Biochemist: What surface does the binder cover on this DUF551 domain-containing protein from Salmonella enterica?

The target sequence is: MQEARYDTKAVRDVIAERLRQQSVEGWTPEHDDAYDGGELAGAAVCYARHVSARGWVYAENPAAYQDEDVPGDWPWAEEWWKPTSPCRDLEKAGALILAEMERINRVTGAGEGGTVVGEVSRG

The starting minibinder, 88 residues long, is: MIVKLKLKSGEVIEIEVTKEELIELLKELAKNPGEVEAVIIFAKTKNGKLKRIQIEIEFLKKNPGQFIFFISHHNLSDEPPKDYEKLQ

Backbone model:
């Protein structure tokens, strides 16, 4: 039986960004555990919302995309808000989503030791 | 903020709104657009940057939440920008 495999450039880029955030930015599991107020998910929302607006906010001036002010709901210091391009910002959003999922799994114990025996995904 | 309502006739209605009034206007237009075919918003950010946002009525009707979500979570000043006519 052949395992289901989802190995596209988009998947690889999100995984690479998640690894980069940990190794380069210091966003390790220990660091992330401090963000129990939904900050990781909230930051992902900010980037995804920025991308979703590109065709109507920045249509007349695409260069302004990366110059956008920090959103009011950004969870951290302004200097960490760094939009660059739609694809890059989605990589950041995806990596932040993964970080929050991993944090939730650590809190609930579901992520201990890798594969969770007896857990069945229905979605 | 300054809003220009572009009508199907080609006429333009200009109004001054707060952010909250803009959100309610967009919600109402999504339900009952009447003769409006586009909403053009001229606003200032907290950094004083001038911003022009155009929302076609077709997209507003289809998914008003995306526009309301963006506007609600950005630091847009209620004060109308002085030089909004230079935005193109």
């Amino acid at each position: 039986m052949q395992e289901a495999r989802y190995d596209t450039k988009a998947v690889r880029d999100v995984i690479a960004e998640r690894l980069r955030q940990q190794s380069v930015e210091g966003w390790t599991p220990e660091h992330d555990d401090a963000y129990d107020g939904g900050e990781l998910a909230g930051a992902a929302v900010c980037y995804a919302r920025h991308v979703s607006a590109r065709g109507w906010v920045y249509a007349e001036n695409p260069a302004a995309y990366q110059d956008e002010d920090v959103p009011g709901d950004w969870p951290w210091a302004e200097e960490w808000w760094k939009p660059t391009s739609p694809c890059r910002d989605l990589e950041k959003a995806g990596a932040l989503i993964l970080a929050e999922m991993e944090r939730i799994n650590r809190v609930t114990g579901a992520g201990e030791g890798g594969t969770v025996v007896g857990e069945v995904s229905r979605g | 903020m300054i809003v220009k309502l572009k009508l199907k006739s080609g006429e333009v209605i200009e109004i001054e709104v707060t952010k909250e009034e803009l959100i309610e206007l967009l919600k109402e237009l999504a339900k009952n657009p009447g003769e409006v075919e586009a909403v053009i918003i001229f606003a200032k950010t907290k950094n004083g940057k001038l911003k022009r946002i155009q929302i076609e009525i077709e997209f507003l009707k289809k998914n008003p939440g995306q526009f309301i979500f963006f506007i609600s979570h950005h630091n847009l000043s209620d004060e109308p920008p002085k030089d909004y006519e230079k935005l193109q």

Structural biologist: It is a patch of helices and loops bearing aromatic, small aliphatic and charged side chains, many of the last acidic. All structures and binding outcomes here are computational estimates, and none has been measured. Each trial mutates the best design so far, which we call the template.

Biochemist: The first trial is R52→Y, in the binder's fourth strand. What happens?

Structural biologist: Predicted binding is reduced, so the starting design remains the template. Neither version can be placed reliably on the target, so contacts cannot explain the cost of trading a positive charge for an aromatic ring.

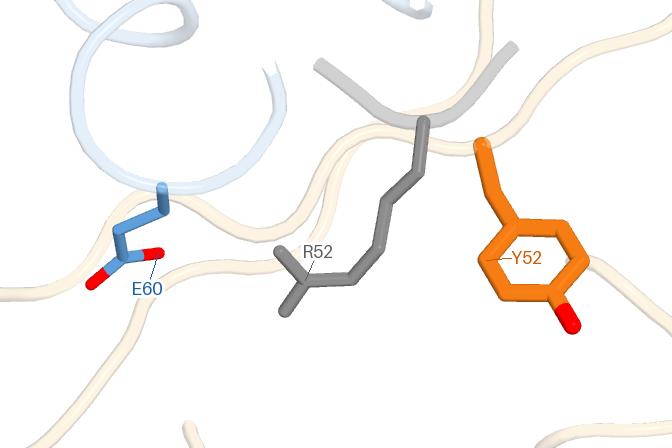
Binder mutation R52→Y is shown with target E60, with the old side chain gray, the new one orange and target residues blue. Here and below, any dashes link polar atoms that lie close in one sampled model; the description keeps to bonds found in a majority of the models.

Biochemist: What about I55→V in that strand, with F69→D in the third helix?

Structural biologist: Predicted binding is essentially unchanged, and neither mutation is kept. One shortens a hydrophobic side chain and the other replaces a ring with an acid, but the binder's placement remains uncertain.

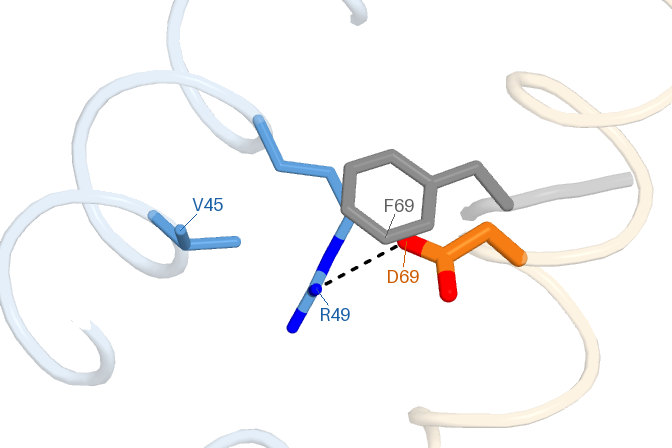
Binder mutation F69→D is shown with target V45 and R49.

Biochemist: And K46→L, in a binder loop?

Structural biologist: It is inferior by the score, so lysine stays. Leucine removes a charge, but without a dependable model of either complex I cannot tie that to a contact.

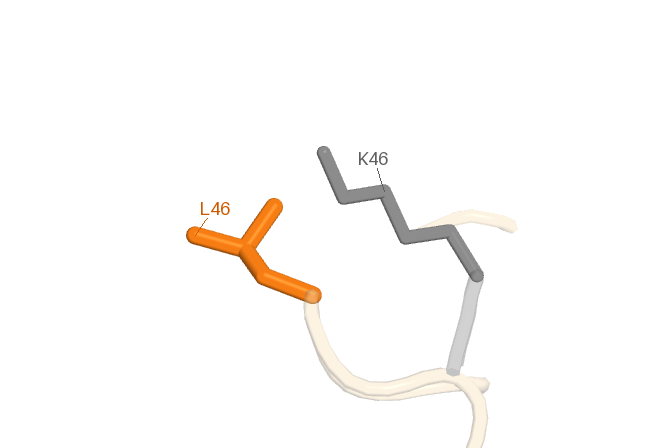
Binder mutation K46→L is shown with the old binder laid onto the new pose and no target residue near enough to draw.

Biochemist: How do F67→V and F69→W fare together in the third helix?

Structural biologist: Predicted binding is improved, and this becomes the template. The binder now has a well-defined position, with its V67 against target W56 and its W69 against target R49. Valine may fit beside the bulky target ring more easily, and tryptophan offers arginine a broad face, but the trial cannot divide the credit.

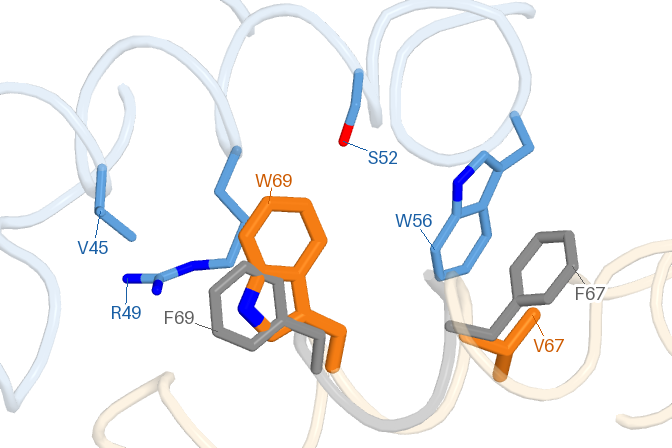
Binder mutations F67→V and F69→W are shown with target V45, R49, S52 and W56.

Biochemist: What does I55→K do in the fourth strand?

Structural biologist: It reduces predicted binding and is dropped. Binder I55 rests against target W56, whereas with lysine the whole placement becomes uncertain. A charged tip probably suits that hydrophobic contact poorly.

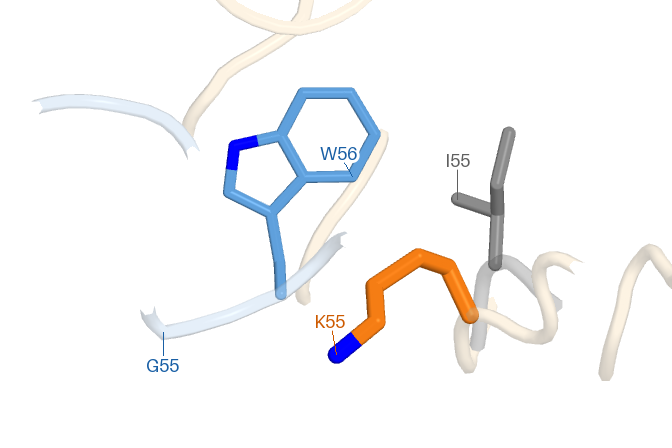
Binder mutation I55→K is shown with target G55 and W56.

Biochemist: And F70→Y, in the third helix?

Structural biologist: This is superior by the score and is carried forward. The ring still lies against target A53, W56 and V57, and now also meets target E68 and hydrogen bonds to it. Binder K51 gains a hydrogen bond to target Y58, binder H74 gains one to target E68, and binder I53 reaches target V57, though binder H73 loses its bond to target D73. The hydroxyl seems to add a polar anchor while preserving the packing.

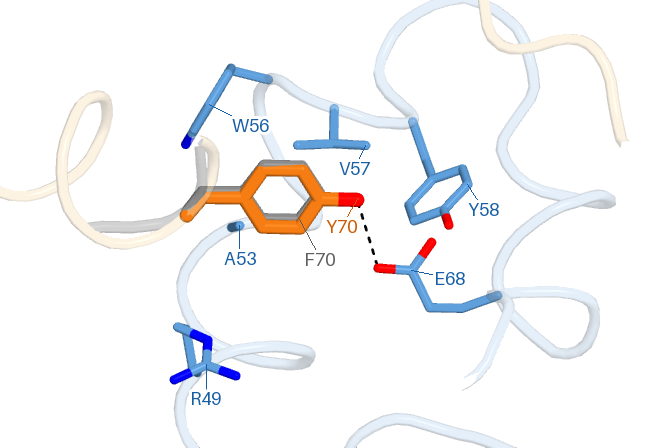
Binder mutation F70→Y is shown with target A53, W56, V57, Y58 and E68.

Biochemist: Further along that helix, what comes of H73→N?

Structural biologist: Predicted binding is greatly reduced, so histidine stays. Binder H73 sits against target R49 and D73, and its backbone hydrogen bonds to that of target G72. With asparagine, no reliable arrangement emerges. Since asparagine could offer the same backbone bond, the ring is probably what matters.

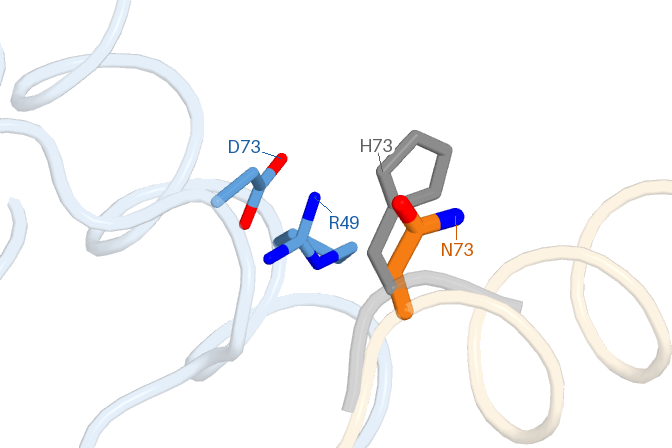
Binder mutation H73→N is shown with target R49 and D73.

Biochemist: How does K51→N, in the fourth strand, compare?

Structural biologist: It is inferior by the score and is set aside. Binder K51 hydrogen bonds to target Y58 and forms a salt bridge with target E68, while asparagine only hydrogen bonds to E68. Neighbors rearrange too: binder Y70 gains a bond to target Y58, binder Q66 shifts its bond from target W56 to the backbone of target S52, and binder I53 leaves target V57. Lysine's charge and reach both seem useful.

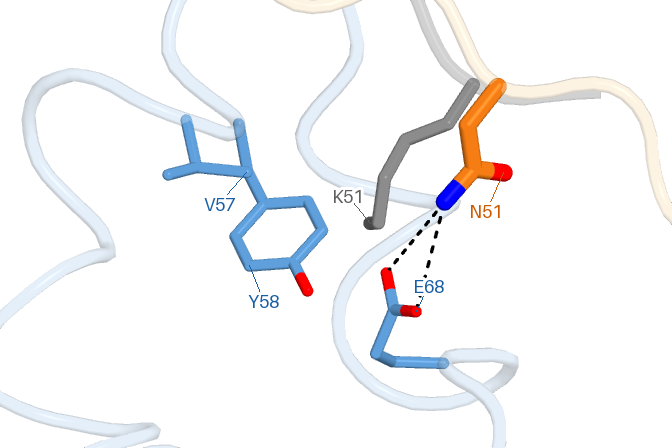
Binder mutation K51→N is shown with target V57, Y58 and E68.

Biochemist: What about Q54→R in the fourth strand, with W69→E?

Structural biologist: The pair is about level by the score, and the template stands. Binder Q54 only grazes target W56 and E60, whereas arginine settles against E60. Glutamate keeps tryptophan's contact with target R49, and binder H73 regains its bond to target D73. The charges look complementary, yet bring no net predicted gain.

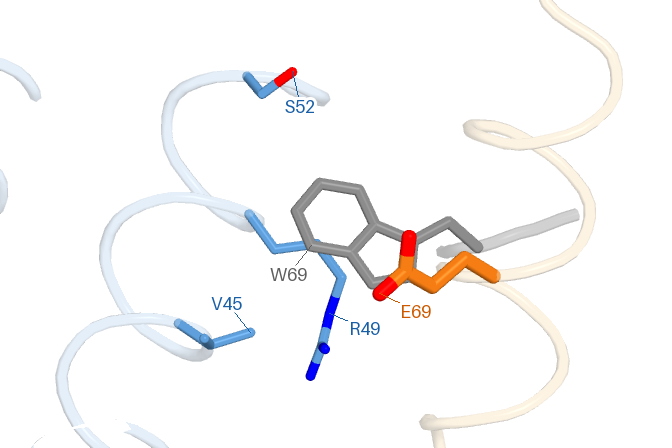
Binder mutation W69→E is shown with target V45, R49 and S52.

Biochemist: And H74→S, in the loop after the third helix?

Structural biologist: Predicted binding is improved, and serine joins the template. Histidine hydrogen bonds to target E68 and leans on target P71, while serine merely brushes target G72. Binder H73, however, recovers its hydrogen bond to target D73. A smaller neighbor may let it settle more comfortably.

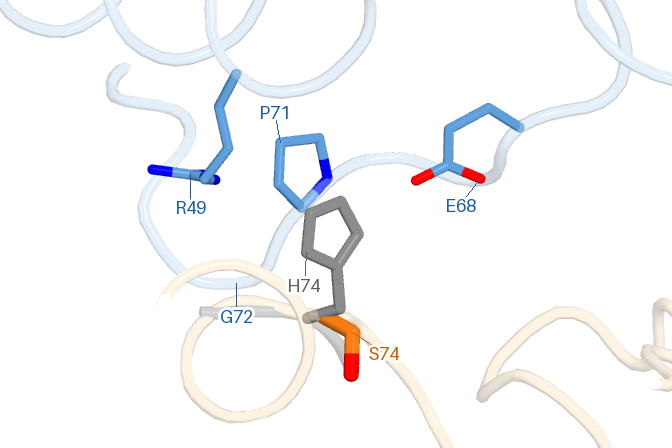
Binder mutation H74→S is shown with target R49, E68, P71 and G72.

Biochemist: What follows from K46→R with K51→H?

Structural biologist: The pair is far inferior by the score and is not kept. Arginine turns a glancing contact into a salt bridge with target E78. Histidine hydrogen bonds to target E68 but lacks lysine's salt bridge there and its bond to target Y58. Binder T45 also loses its bond to target D69, and binder Y70 its packing against target E68. I suspect the histidine, though this trial does not isolate it.

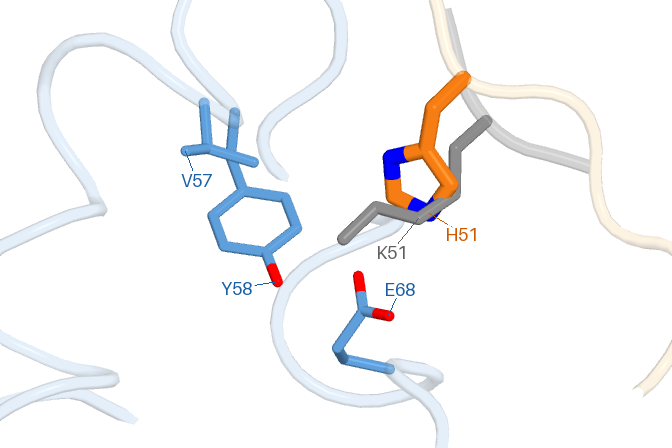
Binder mutation K51→H is shown with target V57, Y58 and E68.

Biochemist: How about Q54→S with W69→D?

Structural biologist: That combination is superior by the score, and both mutations enter the template. Serine, like glutamine, only skims target W56 and E60. Aspartate touches target R49 less than tryptophan does, and binder H73 loses its bond to target D73, so the contacts do not explain the gain. An acid near target R49 might help, but the earlier pairs that put one there show no benefit.

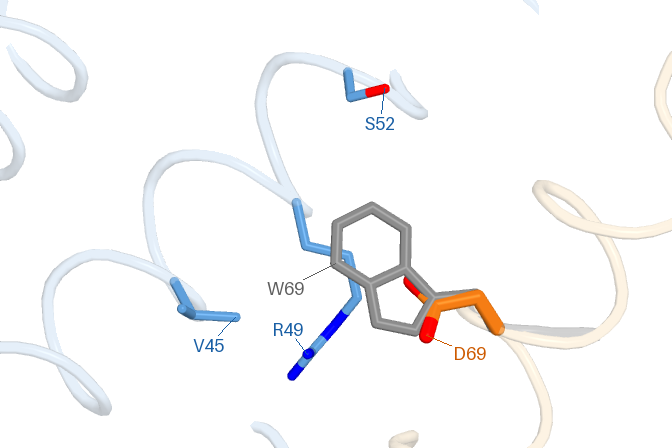
Binder mutation W69→D is shown with target V45, R49 and S52.

Biochemist: What do K49→G and K51→I do in the fourth strand?

Structural biologist: Predicted binding is sharply reduced, so both lysines stay. Binder K49 hydrogen bonds to the backbone of target D67 and lies along target D69, while glycine makes no lasting contact. Isoleucine touches target Y58 but cannot supply the polar bonds of binder K51. Binder K46 picks up bonds to target D69 and E78 as binder T45 and N47 lose contacts there, apparently too little compensation.

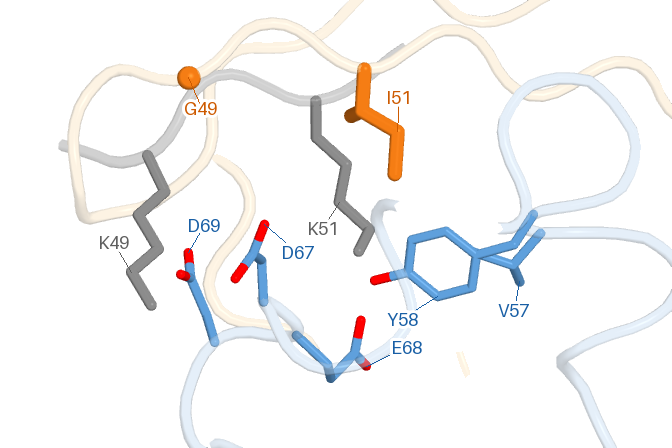
Binder mutations K49→G and K51→I are shown with target Y58, D67, E68 and D69.

Biochemist: And T45→I in the third strand, with R52→K?

Structural biologist: This is far inferior by the score, leaving the template as it is. Binder T45 nestles against target D69 and hydrogen bonds to it, whereas isoleucine hardly reaches it. Lysine preserves arginine's salt bridge with target E60. Binder K46 again gains bonds, but binder N47 and K49 lose their hydrogen bonds to this acidic stretch. The missing hydroxyl is a plausible cause, although R52→K may contribute.

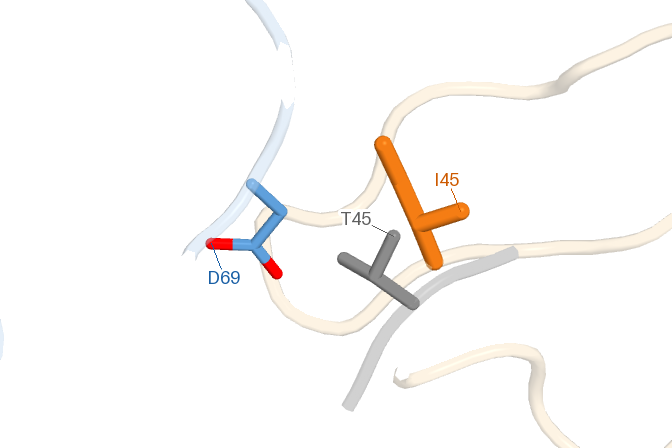
Binder mutation T45→I is shown with target D69.

Biochemist: What does K51→I do alone?

Structural biologist: It greatly reduces predicted binding and is discarded. Isoleucine holds no stable contact, so the links to target Y58 and E68 disappear, and binder N75 loses its hydrogen bond to target D69. This mutation is therefore costly even with binder K49 intact.

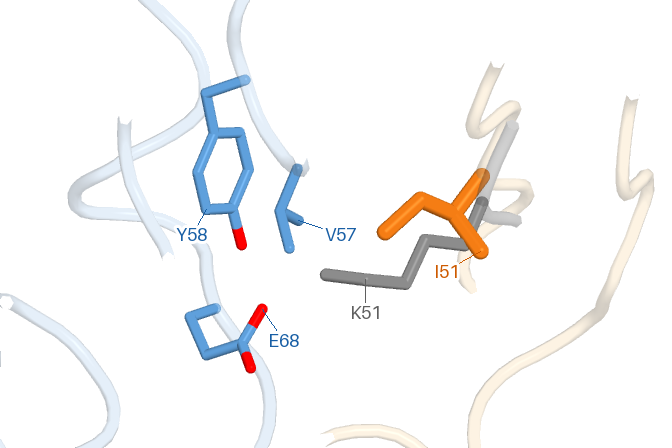
Binder mutation K51→I is shown with target V57, Y58 and E68.

Biochemist: How does Y70→F fare in the current template?

Structural biologist: It is far inferior by the score, and tyrosine stays. Phenylalanine still covers target A53, W56 and V57 but gives up target E68. The hydrogen bonds from binder K51 to target Y58 and binder N75 to target D69 also go, suggesting that the hydroxyl helps organize the surrounding polar contacts.

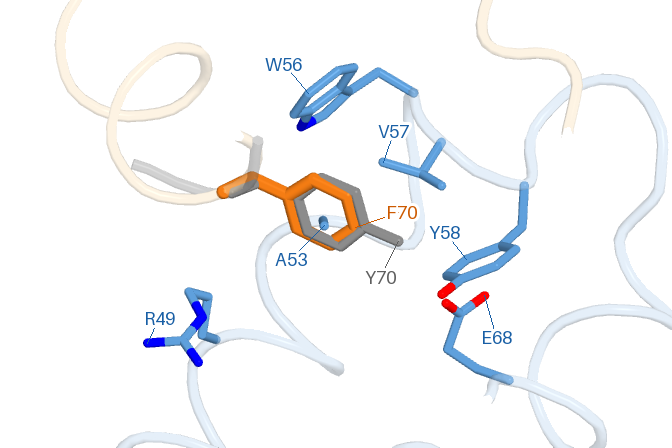
Binder mutation Y70→F is shown with target A53, W56, V57, Y58 and E68.

Biochemist: And K51→W with S54→R?

Structural biologist: Predicted binding is much reduced, and neither is adopted. Tryptophan rests against target E68 without the salt bridge or the bond to target Y58. Arginine adds contact with target E60, but binder Y70 loses its packing against target E68, and binder N75 its bond to target D69. Bulk appears to be no substitute for lysine's charge, though the mutations are not separated here.

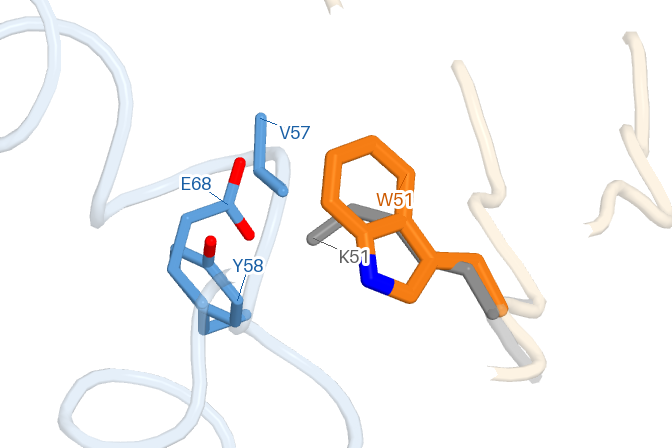
Binder mutation K51→W is shown with target V57, Y58 and E68.

Biochemist: Which design ranks highest overall?

Structural biologist: The template carrying Q54→S, F67→V, F69→D, F70→Y and H74→S. It is far superior to the start by the score, and its interface is predicted with confidence.

Its sequence is: MIVKLKLKSGEVIEIEVTKEELIELLKELAKNPGEVEAVIIFAKTKNGKLKRISIEIEFLKKNPGQVIDYISHSNLSDEPPKDYEKLQ

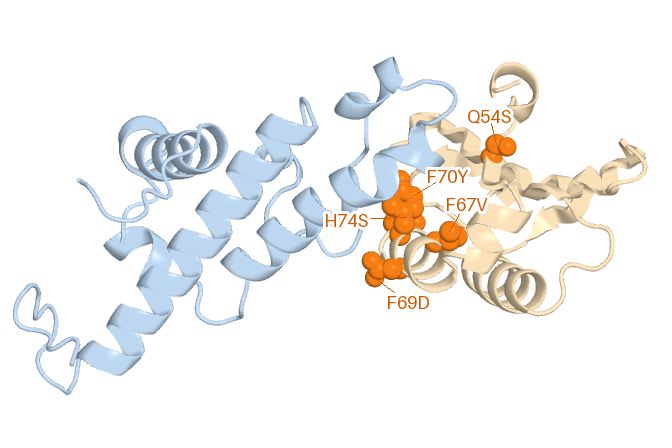
The whole final complex is shown with the target pale blue, the binder pale orange and side chains that differ from the start as orange spheres.

Biochemist: So what does this target want from a binder?

Structural biologist: The predictions favor a hydrophobic cover for target W56 and V57, bordered by polar partners for the target's acids. Binder I53, I55, F59, V67 and Y70 surround target W56, and binder Q66 hydrogen bonds to it. The clearest preferences in the binder are tyrosine at 70, which combines packing with a bond to target E68, lysine at 51, which links target Y58 and E68, and histidine at 73, against target R49 and D73.

Around that core, the models favor hydrogen bonding or positive side chains: binder T45, N47, K49 and N75 facing target D67, D69 and E78, and binder R52 facing target E60, though their individual contributions are less certain. Small polar residues suffice at binder positions 54, 69 and 74.

In the binder, the predictions argue against lysine at 55, asparagine at 73, losing the hydroxyl at 70, and neutral or hydrophobic replacements at 51. New contacts at the edge do not make up for disrupting the bonds around target E68 and D69 in any of these modelled variants.